Reading a Modelled Antibody Interface, One Substitution at a Time

The starting design is an antibody Fv, one heavy and one light variable domain, posed against a DUF86 domain-containing protein from unclassified Bacteroidota. Everything reported here, structures and binding outcomes alike, comes out of a computer model; nothing has been measured. Residues are numbered sequentially along each chain.

Target sequence: MQYLSEKDKFTLLAMLEAIDKIEIISAEIKSAEEFEKDFRFFDACMMNFIVLGEMTLRLSPAFLEKHSEVEWHKMRAFRNLVAHDYFGIDLAKVWDIIKLQLPPLKTKLKQITEN
Starting design: VH: EVKLHQSGAELVNPGASVKISCKAPGYNELFPIFEWVKQRPGHGLEWIGEIADFLNMPNYNEKFKDKATFTADTSSNTAYMQLSSLTSDDSAVYYCAKQDKFYWGQGTTVTVSS VL: DIELTQSPSSMYASLGERVTITCKASQDDGYFFNWFQQKPGKSPKTLIYHRTTLKDGVPSRFSGSGSGQDYSLIISSLEFEDMGIYYCLQDWEVPLTFGGGTKLELK

Structure prediction before any mutation:
């Protein structure tokens, strides 16, 4: 179980692409207040968060077990929140996730692909 | 071994409210996820809900949405559950646990006098 | 909602016996599946998380298995300290749901 399956590798690359898109979209915005004002930017970011959460659920159990350094439970929790309360989501907190949590996540996922 | 610390037992009158605290020691997690669980005497475990430390991001079991309110204090690494309008059916042990390995608190017994 | 049907509800077993407790989910689950032990008057204790991962400090005689809808907790050789009530939990989706419990008593 040390090697990536082709399906898990494809899924992981799709997750990295979703993160890249969020970073590109949010780089055009300078503050949480600006993010909250423009539905086109936060909807685009949220779509890619949905992709990220759904791709996490498609990773094999063995892959998830092997890479427990990734906090998979947080992506599950975020996907569950979006599924139940999209319009109640605190966009200022989403901005903080983009700026504080996505970069370390991206680093961990990239390290998995380089092995 | 990581253990969560819960506030002490409560003996209260019907109709009152209680607020239970749950502290995770030495934790620097950016948004921890706390689970709340109810266990009546002689009964199994029942999920009340969870809170991530996103403002306004609790998930409640529908059964408890009018009974329980979750808050959290990131600076003290403490989660809170308030139970309102207490009745004898609310007499139970209440547990907190922290994702994703489910580190459990010791439990808080709430007894509603009749 | 994902319903967990845990069986048996209670059982007697002898020291050294292999014990299997099962939990059937109403729909496919996977990685986010857990097993707990609870002794009288105590909080639950996590045995298995992430479907098959043994929590640190839990004896290696405990193991978890399963896929799809069918999950098992196995005690390879029962010891006296293993008496108590066992619960499964899925945390794949909210609401999180527990199995009904299995009371394990010494024969």
């Amino acid at each position: 179980m040390q090697y990536l399956s082709e399906k898990d590798k494809f899924t992981l690359l799709a997750m990295l692409e979703a993160i890249d898109k969020i970073e590109i979209i949010s780089a055009e915005i300078k503050s949480a207040e600006e993010f909250e004002k423009d539905f086109r930017f936060f909807d685009a970011c949220m779509m890619n968060f949905i992709v990220l959460g759904e791709m996490t659920l498609r990773l094999s159990p063995a892959f998830l077990e092997k890479h427990s350094e990734v906090e998979w439970h947080k992506m599950r929790a975020f996907r569950n929140l979006v599924a139940h309360d999209y319009f109640g989501i605190d966009l200022a907190k989403v901005w903080d996730i983009i700026k504080l949590q996505l970069p370390p996540l991206k680093t961990k996922l990239k390290q998995i692909t380089e092995n | 071994e990581v253990k969560l610390h819960q506030s002490g037992a409560e003996l209260v009158n019907p109709g009152a409210s209680v607020k239970i605290s749950c502290k995770a020691p030495g934790y620097n997690e950016l948004f921890p996820i706390f689970e709340w669980v109810k266990q009546r005497p002689g009964h199994g475990l029942e999920w009340i809900g969870e809170i991530a430390d996103f403002l306004n991001m609790p998930n409640y079991n529908e059964k408890f949405k009018d009974k329980a309110t979750f808050t959290a204090d990131t600076s003290s690494n403490t989660a809170y559950m308030q139970l309102s309008s207490l009745t004898s059916d609310d007499s139970a042990v209440y547990y907190c646990a922290k994702q994703d390995k489910f580190y459990w608190g010791q439990g808080t017994t709430v007894t509603v006098s009749s | 909602d994902i319903e967990l049907t845990q069986s048996p509800s209670s059982m007697y077993a002898s020291l050294g016996e292999r014990v299997t407790i099962t939990c059937k989910a109403s729909q496919d689950d996977g990685y986010f599946f857990n097993w707990f032990q609870q002794k009288p008057g105590k909080s639950p204790k996590t045995l298995i998380y992430h479907r098959t991962t043994l929590k640190d400090g839990v004896p290696s005689r405990f193991s978890g298995s399963g896929s799809g809808q069918d999950y098992s907790l196995i005690i390879s050789s029962l010891e006296f300290e293993d008496m108590g009530i066992y619960y499964c939990l899925q945390d794949w989706e909210v609401p999180l749901t527990f199995g009904g419990g299995t009371k394990l008593e010494l024969k």

The modelled site is mostly helical. The heavy chain covers one side of it. Glu29 forms a salt bridge with target Lys74 but also sits close to target Glu71, which carries the same charge. Leu30 and Phe31 rest on target Gln101, Ile33 on Lys74, and Phe54 on Phe78 and Ile97. Asp100 hydrogen-bonds to target His73. The light chain covers the other side. Tyr31 lies against target Leu64, Glu65 and Trp72, and Phe32 against Trp72, His73 and Arg76. Arg51 and Thr52 both engage Glu65, Asp91 offers a backbone hydrogen bond to Arg76, and Trp92 covers Leu57. This design is the first reference. Each candidate below is compared with the reference of its moment and replaces it only if binding is predicted to improve.

1. What happens when heavy Phe31 to Leu is combined with light Phe32 to Tyr? In the reference, heavy Phe31 packs against target Gln101, while light Phe32 packs against target Trp72, His73 and Arg76. The candidate is predicted to bind much more weakly, and the reference stands. The model finds no dependable placement for either new residue, so there are no contacts from which to read a cause. Because the two substitutions arrive together, neither can be singled out.

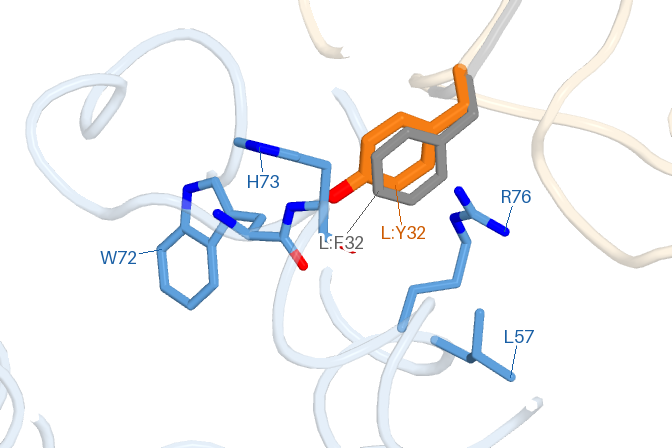
Light Phe32 to Tyr beside target Leu57, Trp72, His73 and Arg76, with the old side chain gray, the new one orange and the target's residues blue. The close-ups each come from a single predicted structure, whose polar contacts are dashed; the description keeps to bonds found in a majority of the models.

2. Can heavy Asp100 to Pro, together with light Gly30 to Ser, do better? Heavy Asp100 hydrogen-bonds to target His73 and packs on it; light Gly30 has no lasting contact. This candidate is predicted to improve binding and becomes the reference. Pro100 still packs on His73 without the hydrogen bond, and Ser30 just grazes target Pro61. Elsewhere, heavy Ile33 reaches His73, and heavy Glu35 and Glu50 both form salt bridges with target Arg76, while heavy Glu29 loses its bridge to Lys74. The new charge pairs at Arg76 may account for the gain, but the credit cannot be divided between the two substitutions.

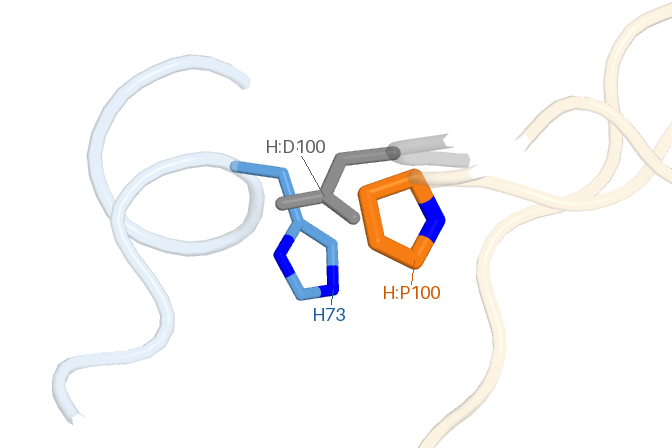
Heavy Asp100 to Pro beside target His73.

3. How does the design respond to light Phe32 to Asp with light Asp91 to His? Phe32 packs on target Trp72 and Arg76, and the backbone of Asp91 hydrogen-bonds to Arg76. Computed binding goes down sharply, so the reference is kept. Neither new residue has a placement that can be trusted. A likely factor is that a small, charged aspartate cannot replace the aromatic packing of phenylalanine, though the change at 91 may contribute too.

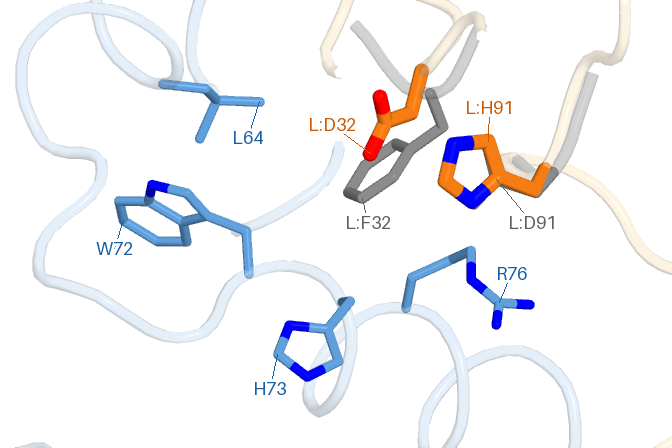
Light Phe32 to Asp and light Asp91 to His, laid onto the earlier design's pose, near target Leu64, Trp72, His73 and Arg76.

4. Does it matter if heavy Glu29 to Asp shortens an acidic side chain while keeping its charge? In the current reference, Glu29 only brushes target His73. Computed binding stays about level, and the reference is unchanged, with Glu29 in place. Asp29 does form a salt bridge with target Lys74, but it also sits near the like-charged Glu71. Meanwhile heavy Leu30 loses its backbone hydrogen bond to Lys74, and heavy Met57 loses its packing on target Ile89. Gains and losses plausibly cancel.

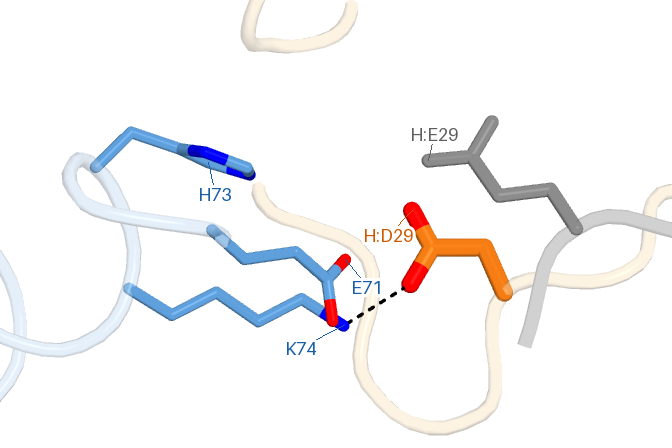
Heavy Glu29 to Asp beside target Glu71, His73 and Lys74.

5. What if the next residue along, a greasy one, becomes acidic: heavy Leu30 to Asp? Leu30 contributes a backbone hydrogen bond to target Lys74. The candidate outperforms the reference in silico and takes its place. Asp30 makes only light contact with target Lys74 and Gln101, so the contacts explain little by themselves. A negative charge near a lysine is a reasonable, if tentative, explanation.

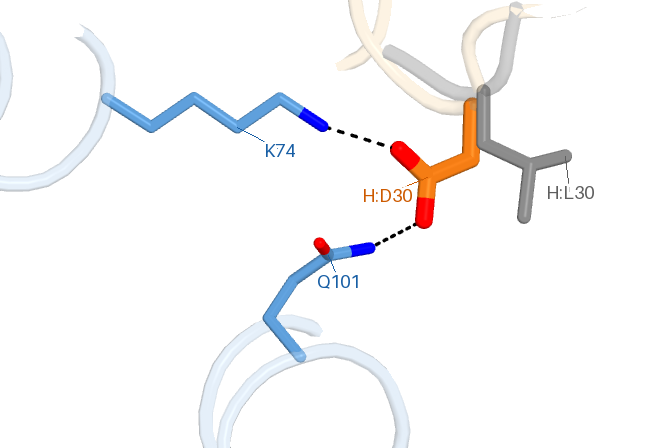
Heavy Leu30 to Asp beside target Lys74 and Gln101.

6. Can the light chain tolerate Phe32 to Ser alongside Val94 to Leu? Phe32 packs on target Leu57, Trp72 and Arg76; Val94 packs on target Asn80 and His84. The modelled interface deteriorates badly, and the reference stays. Ser32 has no lasting contact, and Leu94 merely skims Arg76 and Asn80. Light Trp92 picks up packing on Arg76, but light Asp29 loses its contact with target Pro61. Serine is too small to restore the aromatic packing, which probably hurts, although the share due to Leu94 is unknown.

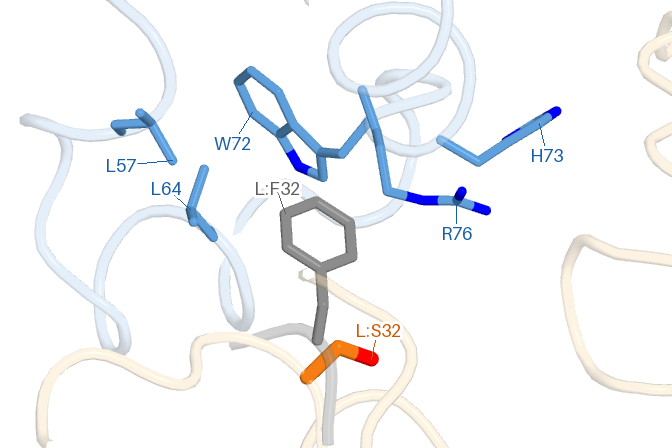
Light Phe32 to Ser beside target Leu57, Leu64, Trp72, His73 and Arg76.

7. Would a larger, aromatic residue serve better in heavy Met57 to Tyr? Met57 packs on target Leu81. The candidate is predicted to impair binding, and Met57 remains in the reference. This is surprising at close range, because Tyr57 keeps Leu81, adds packing on target Gly88 and hydrogen-bonds to Asp85. Light Val94 also gains a backbone hydrogen bond to target Asn80. The one listed loss is heavy Phe31's packing on Gln101, and the contacts do not really explain the result.

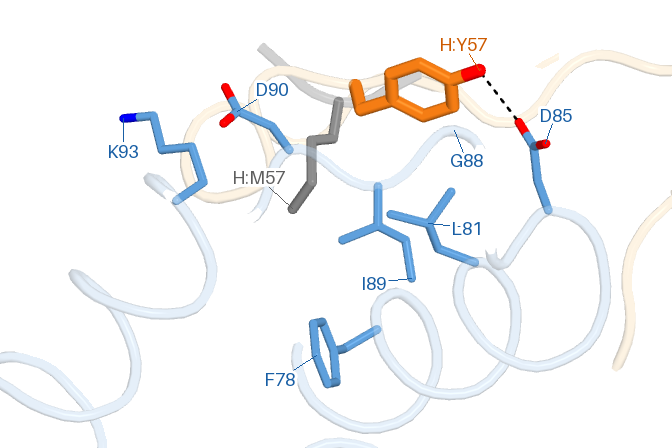
Heavy Met57 to Tyr among target Phe78, Leu81, Asp85, Gly88, Ile89, Asp90 and Lys93.

8. Light Glu93 hardly contacts the target, grazing Asn80 at most; is there something to gain from Glu93 to Tyr? The candidate underperforms in silico, and the reference holds. Tyr93 finds no stable partner. Around it, heavy Asn59 trades packing on target Leu81 for a hydrogen bond to Asn80, and light Trp92 gains packing on Thr56 and Arg76. However, light Tyr31 lets go of Trp72 and light Phe32 lets go of Arg76. Weakened packing by those two aromatic residues may outweigh the gains.

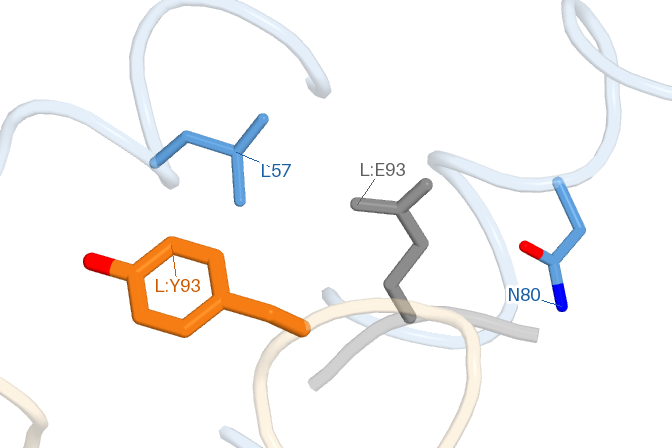
Light Glu93 to Tyr near target Leu57 and Asn80.

9. Light His50 lightly touches target Glu65, an acidic residue. Does His50 to Lys, which supplies a firm positive charge, help? The candidate is predicted to bind far more weakly, so His50 is retained. Lys50 only skims Glu65 and target Ser68, with no salt bridge. Light Phe32 gains Leu64 and light Trp92 gains Arg76, while heavy Asn59 loses Leu81, light Asp29 loses Pro61 and light Tyr31 loses Leu64. These modest exchanges do not account for so large a drop.

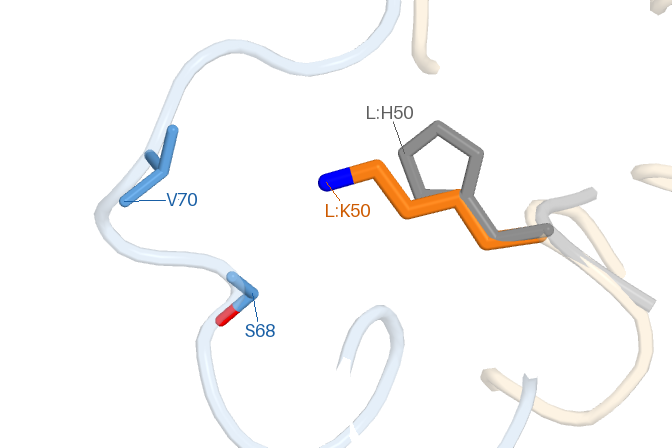
Light His50 to Lys near target Ser68 and Val70.

10. What does added bulk do in heavy Ala52 to Ile? Ala52 has no lasting contact with the target. Computed binding goes up, and the candidate becomes the reference. Ile52 now packs on target Ala77 and Leu81, and heavy Phe54 gains a backbone hydrogen bond to target Lys93. The likely reason is simple: a larger nonpolar side chain reaches nonpolar target residues that alanine leaves uncovered.

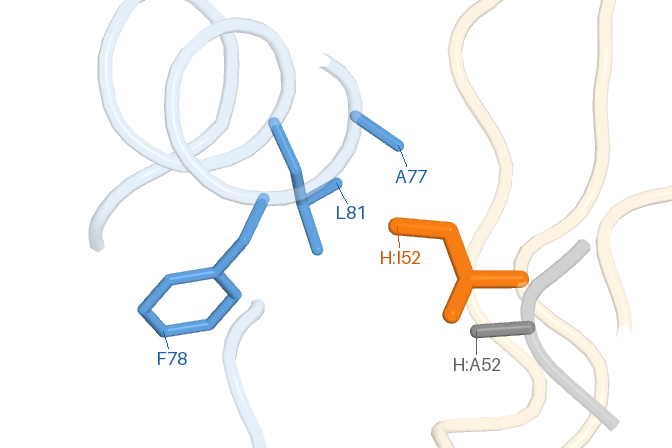
Heavy Ala52 to Ile beside target Ala77, Phe78 and Leu81.

11. How do heavy Glu50 to Lys and heavy Phe54 to Leu fare as a pair? Glu50 forms a salt bridge with target Arg76. Phe54 packs on target Asp96 and gives a backbone hydrogen bond to Lys93. The candidate is predicted to bind more weakly, and the reference survives. The whole pose shifts: Lys50 only grazes Ala77 and Leu54 has no stable contact. Heavy Asp30 loses its salt bridge to Lys74 and its hydrogen bond to Gln101, and heavy Glu35 loses Arg76. In partial return, heavy Ile33 packs on Lys74 and the backbone of heavy Leu55 bonds to Lys93, while heavy Glu29 ends up near like-charged Glu71. Placing a positive lysine near Arg76 is a plausible cause, but Leu54 may share the blame.

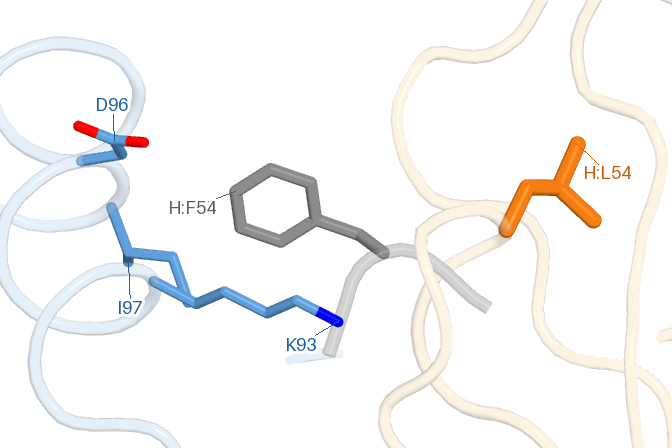
Heavy Phe54 to Leu beside target Lys93, Asp96 and Ile97.

12. Is tryptophan essential at light 92, or will Trp92 to Tyr do? Trp92 packs on target Leu57 and makes a backbone hydrogen bond to Asn80. The predicted result is essentially unchanged, and the reference keeps Trp92. Tyr92 repeats both contacts. It is also aromatic, which probably lets it cover Leu57 about as well.

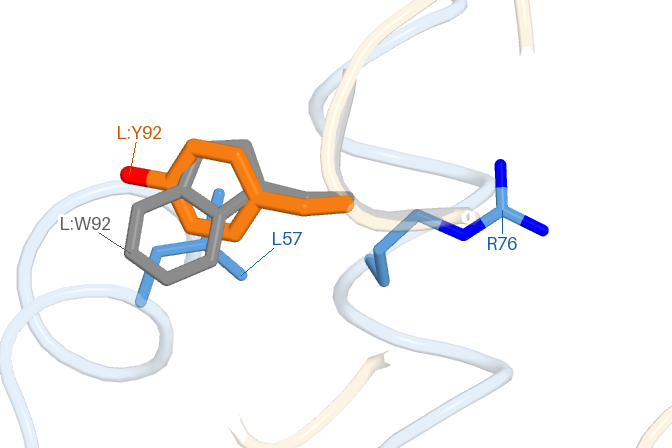
Light Trp92 to Tyr near target Leu57 and Arg76.

13. Heavy Leu55 packs on target Phe78, Lys93 and Ile97. Does Leu55 to Phe extend that patch to any benefit? It extends the patch, yet computed binding barely moves, and the reference is not replaced. Phe55 keeps all three partners and adds Leu81, Ile89 and Val94, while heavy Met57 gains packing on Asp85. Against this, heavy Glu35 loses its salt bridge with Arg76 and heavy Asn59 its packing on Leu81. The wider nonpolar contact may simply be offset by those losses.

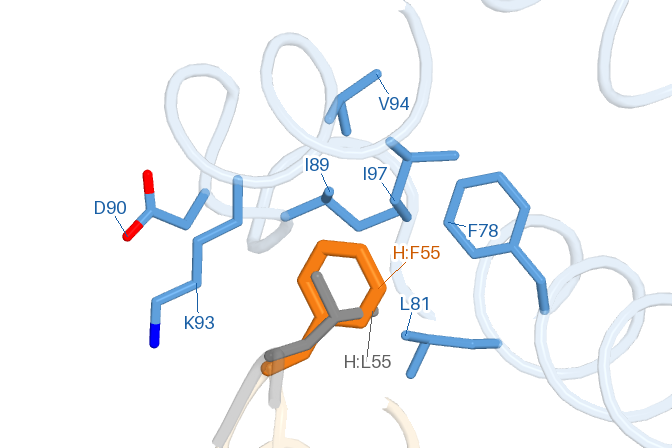
Heavy Leu55 to Phe among target Phe78, Leu81, Ile89, Asp90, Lys93, Val94 and Ile97.

14. What if the light-chain aromatic is made larger, Phe32 to Trp? Phe32 packs on target Leu57, Trp72 and Arg76. The modelled interface deteriorates, and phenylalanine stays. Trp32 actually touches more: Thr56, Leu57, Leu64, Trp72, His73 and Arg76. Across the interface, though, heavy Asp30 loses both its salt bridge to Lys74 and its hydrogen bond to Gln101, and heavy Ile52 loses Leu81. Heavy Ile33 gains Lys74, the backbone of heavy Leu55 gains Lys93, and heavy Glu29 comes near Glu71. The extra bulk may be accommodated at the heavy chain's expense.

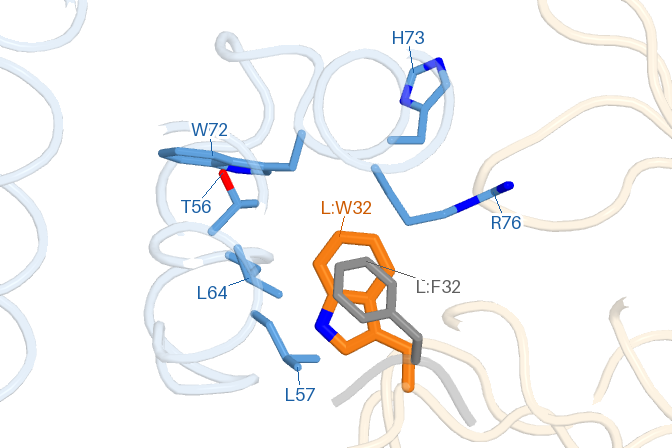
Light Phe32 to Trp, with the old binder laid onto the new pose, among target Thr56, Leu57, Leu64, Trp72, His73 and Arg76.

15. Heavy Glu29 to Asp returns, now joined by heavy Pro58 to Gly. Does the pairing change the picture? In the reference, Glu29 has no stable contact and Pro58 only grazes target Leu81. The candidate is predicted to bind more tightly and becomes the reference. Asp29 forms a salt bridge with Lys74, again close to Glu71, and Gly58 skims Leu81 and Asp85. Heavy Ile33 moves from Ala77 to Lys74. The side chain of heavy Asn59 hydrogen-bonds to the backbone of Ala77 but gives up packing on Leu81, and light Phe32 loses Arg76. The charge pair with Lys74 probably helps, yet the same aspartate made no difference alone in an earlier reference. Gly58 or the changed surroundings may therefore matter.

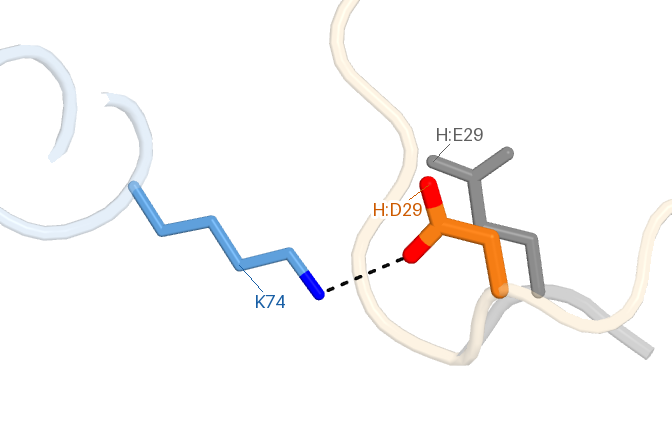
Heavy Glu29 to Asp beside target Lys74.

16. How much rests on the light-chain arginine, tested by Arg51 to Ala? Arg51 forms a salt bridge with target Glu65. The candidate is predicted to impair binding, and the arginine is kept. Ala51 has no lasting contact. Light Thr53 now packs on Glu65, light Phe32 on Thr56 and heavy Met57 on Asp85, but light Asp29 and Tyr31 both lose Pro61 and heavy Ile33 loses Lys74. Losing the positive partner of Glu65 is the likeliest reason.

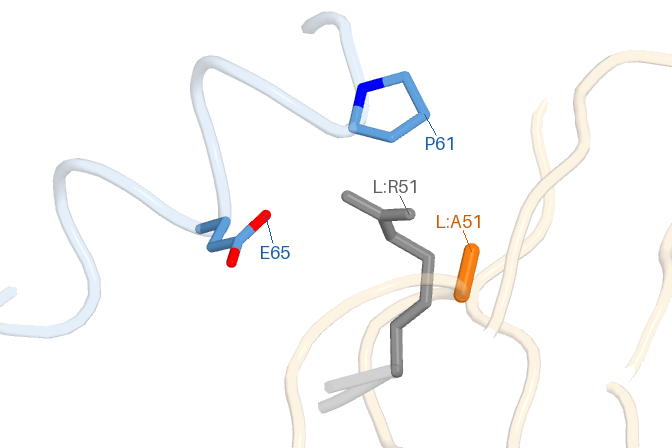
Light Arg51 to Ala near target Pro61 and Glu65.

17. Does heavy Leu55 to Phe behave differently in the updated reference, where Leu55 packs on target Phe78 and Lys93? Again there is no meaningful shift in computed binding, and leucine remains. Phe55 spreads over Phe78, Leu81, Ile89, Lys93, Val94 and Ile97, and heavy Met57 gains Asp85, while heavy Phe31 loses Ile97. The broader contact brings no predicted advantage, perhaps because leucine already covers enough of this nonpolar patch.

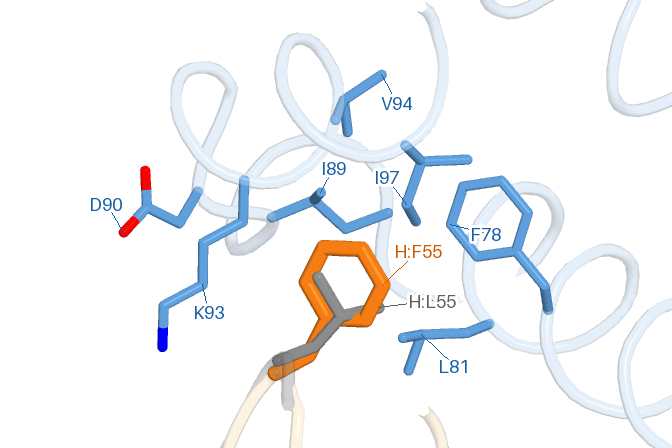
Heavy Leu55 to Phe in the updated reference, among target Phe78, Leu81, Ile89, Asp90, Lys93, Val94 and Ile97.

18. What comes of heavy Phe54 to Tyr with light Phe32 to Trp? Phe54 packs on target Lys93, Asp96 and Ile97 and gives a backbone hydrogen bond to Lys93; light Phe32 packs on Trp72 and His73. The candidate underperforms in silico, and the reference stands. Tyr54 keeps the backbone bond and Ile97 and gains a hydrogen bond to Asp96. Trp32 spreads over Thr56, Leu57, Leu64, Trp72 and His73. Light Asp29 loses Pro61, and light Tyr31 loses both Pro61 and Leu64. Trp32 was also unfavorable alone, so it may be the main burden here, but the effect of Tyr54 is not isolated.

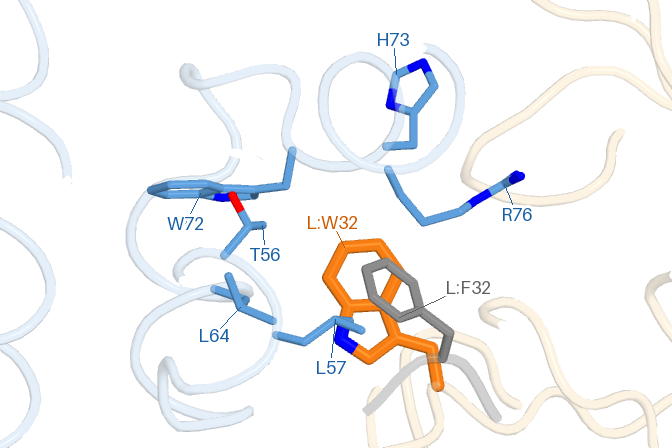
Light Phe32 to Trp, with the old binder laid onto the new pose, among target Thr56, Leu57, Leu64, Trp72, His73 and Arg76.

The best design overall is the candidate from paragraph 15. It carries heavy Glu29 to Asp, Leu30 to Asp, Ala52 to Ile, Pro58 to Gly and Asp100 to Pro, plus light Gly30 to Ser. It is predicted to bind far more tightly than the starting design.

Final design: VH: EVKLHQSGAELVNPGASVKISCKAPGYNDDFPIFEWVKQRPGHGLEWIGEIIDFLNMGNYNEKFKDKATFTADTSSNTAYMQLSSLTSDDSAVYYCAKQPKFYWGQGTTVTVSS VL: DIELTQSPSSMYASLGERVTITCKASQDDSYFFNWFQQKPGKSPKTLIYHRTTLKDGVPSRFSGSGSGQDYSLIISSLEFEDMGIYYCLQDWEVPLTFGGGTKLELK

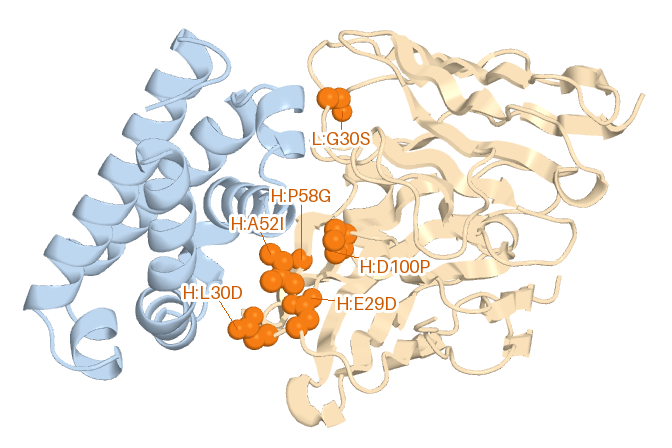
The whole final complex, with the target pale blue, the binder pale orange and the side chains that differ from the start shown as orange spheres.

What does this target want from a binder? The predictions favor matching its charges. Near target Lys74, they favor acidic residues at heavy 29 and 30; aspartate at 30 helps alone, while aspartate at 29 helps only in company with Gly58. Near Arg76, heavy Glu50 looks worth keeping, though its replacement by lysine was tried only alongside another change. Near Glu65, light Arg51 earns its place, since alanine there is unfavorable.

The nonpolar surface calls for side chains of fitting size. Isoleucine at heavy 52 suits Ala77 and Leu81. Leucine and phenylalanine are nearly interchangeable at heavy 55, as are tryptophan and tyrosine at light 92. Light 32 is the most demanding position: every replacement for phenylalanine accompanies weaker predicted binding, but only tryptophan was tested alone. Phenylalanine at heavy 54 is the safer choice, with its alternatives seen only in combinations.

The predictions advise against lysine at light 50, and against tyrosine at heavy 57 or light 93. They also caution against counting contacts: a larger side chain can touch more of the target and still leave the interface no better, or worse.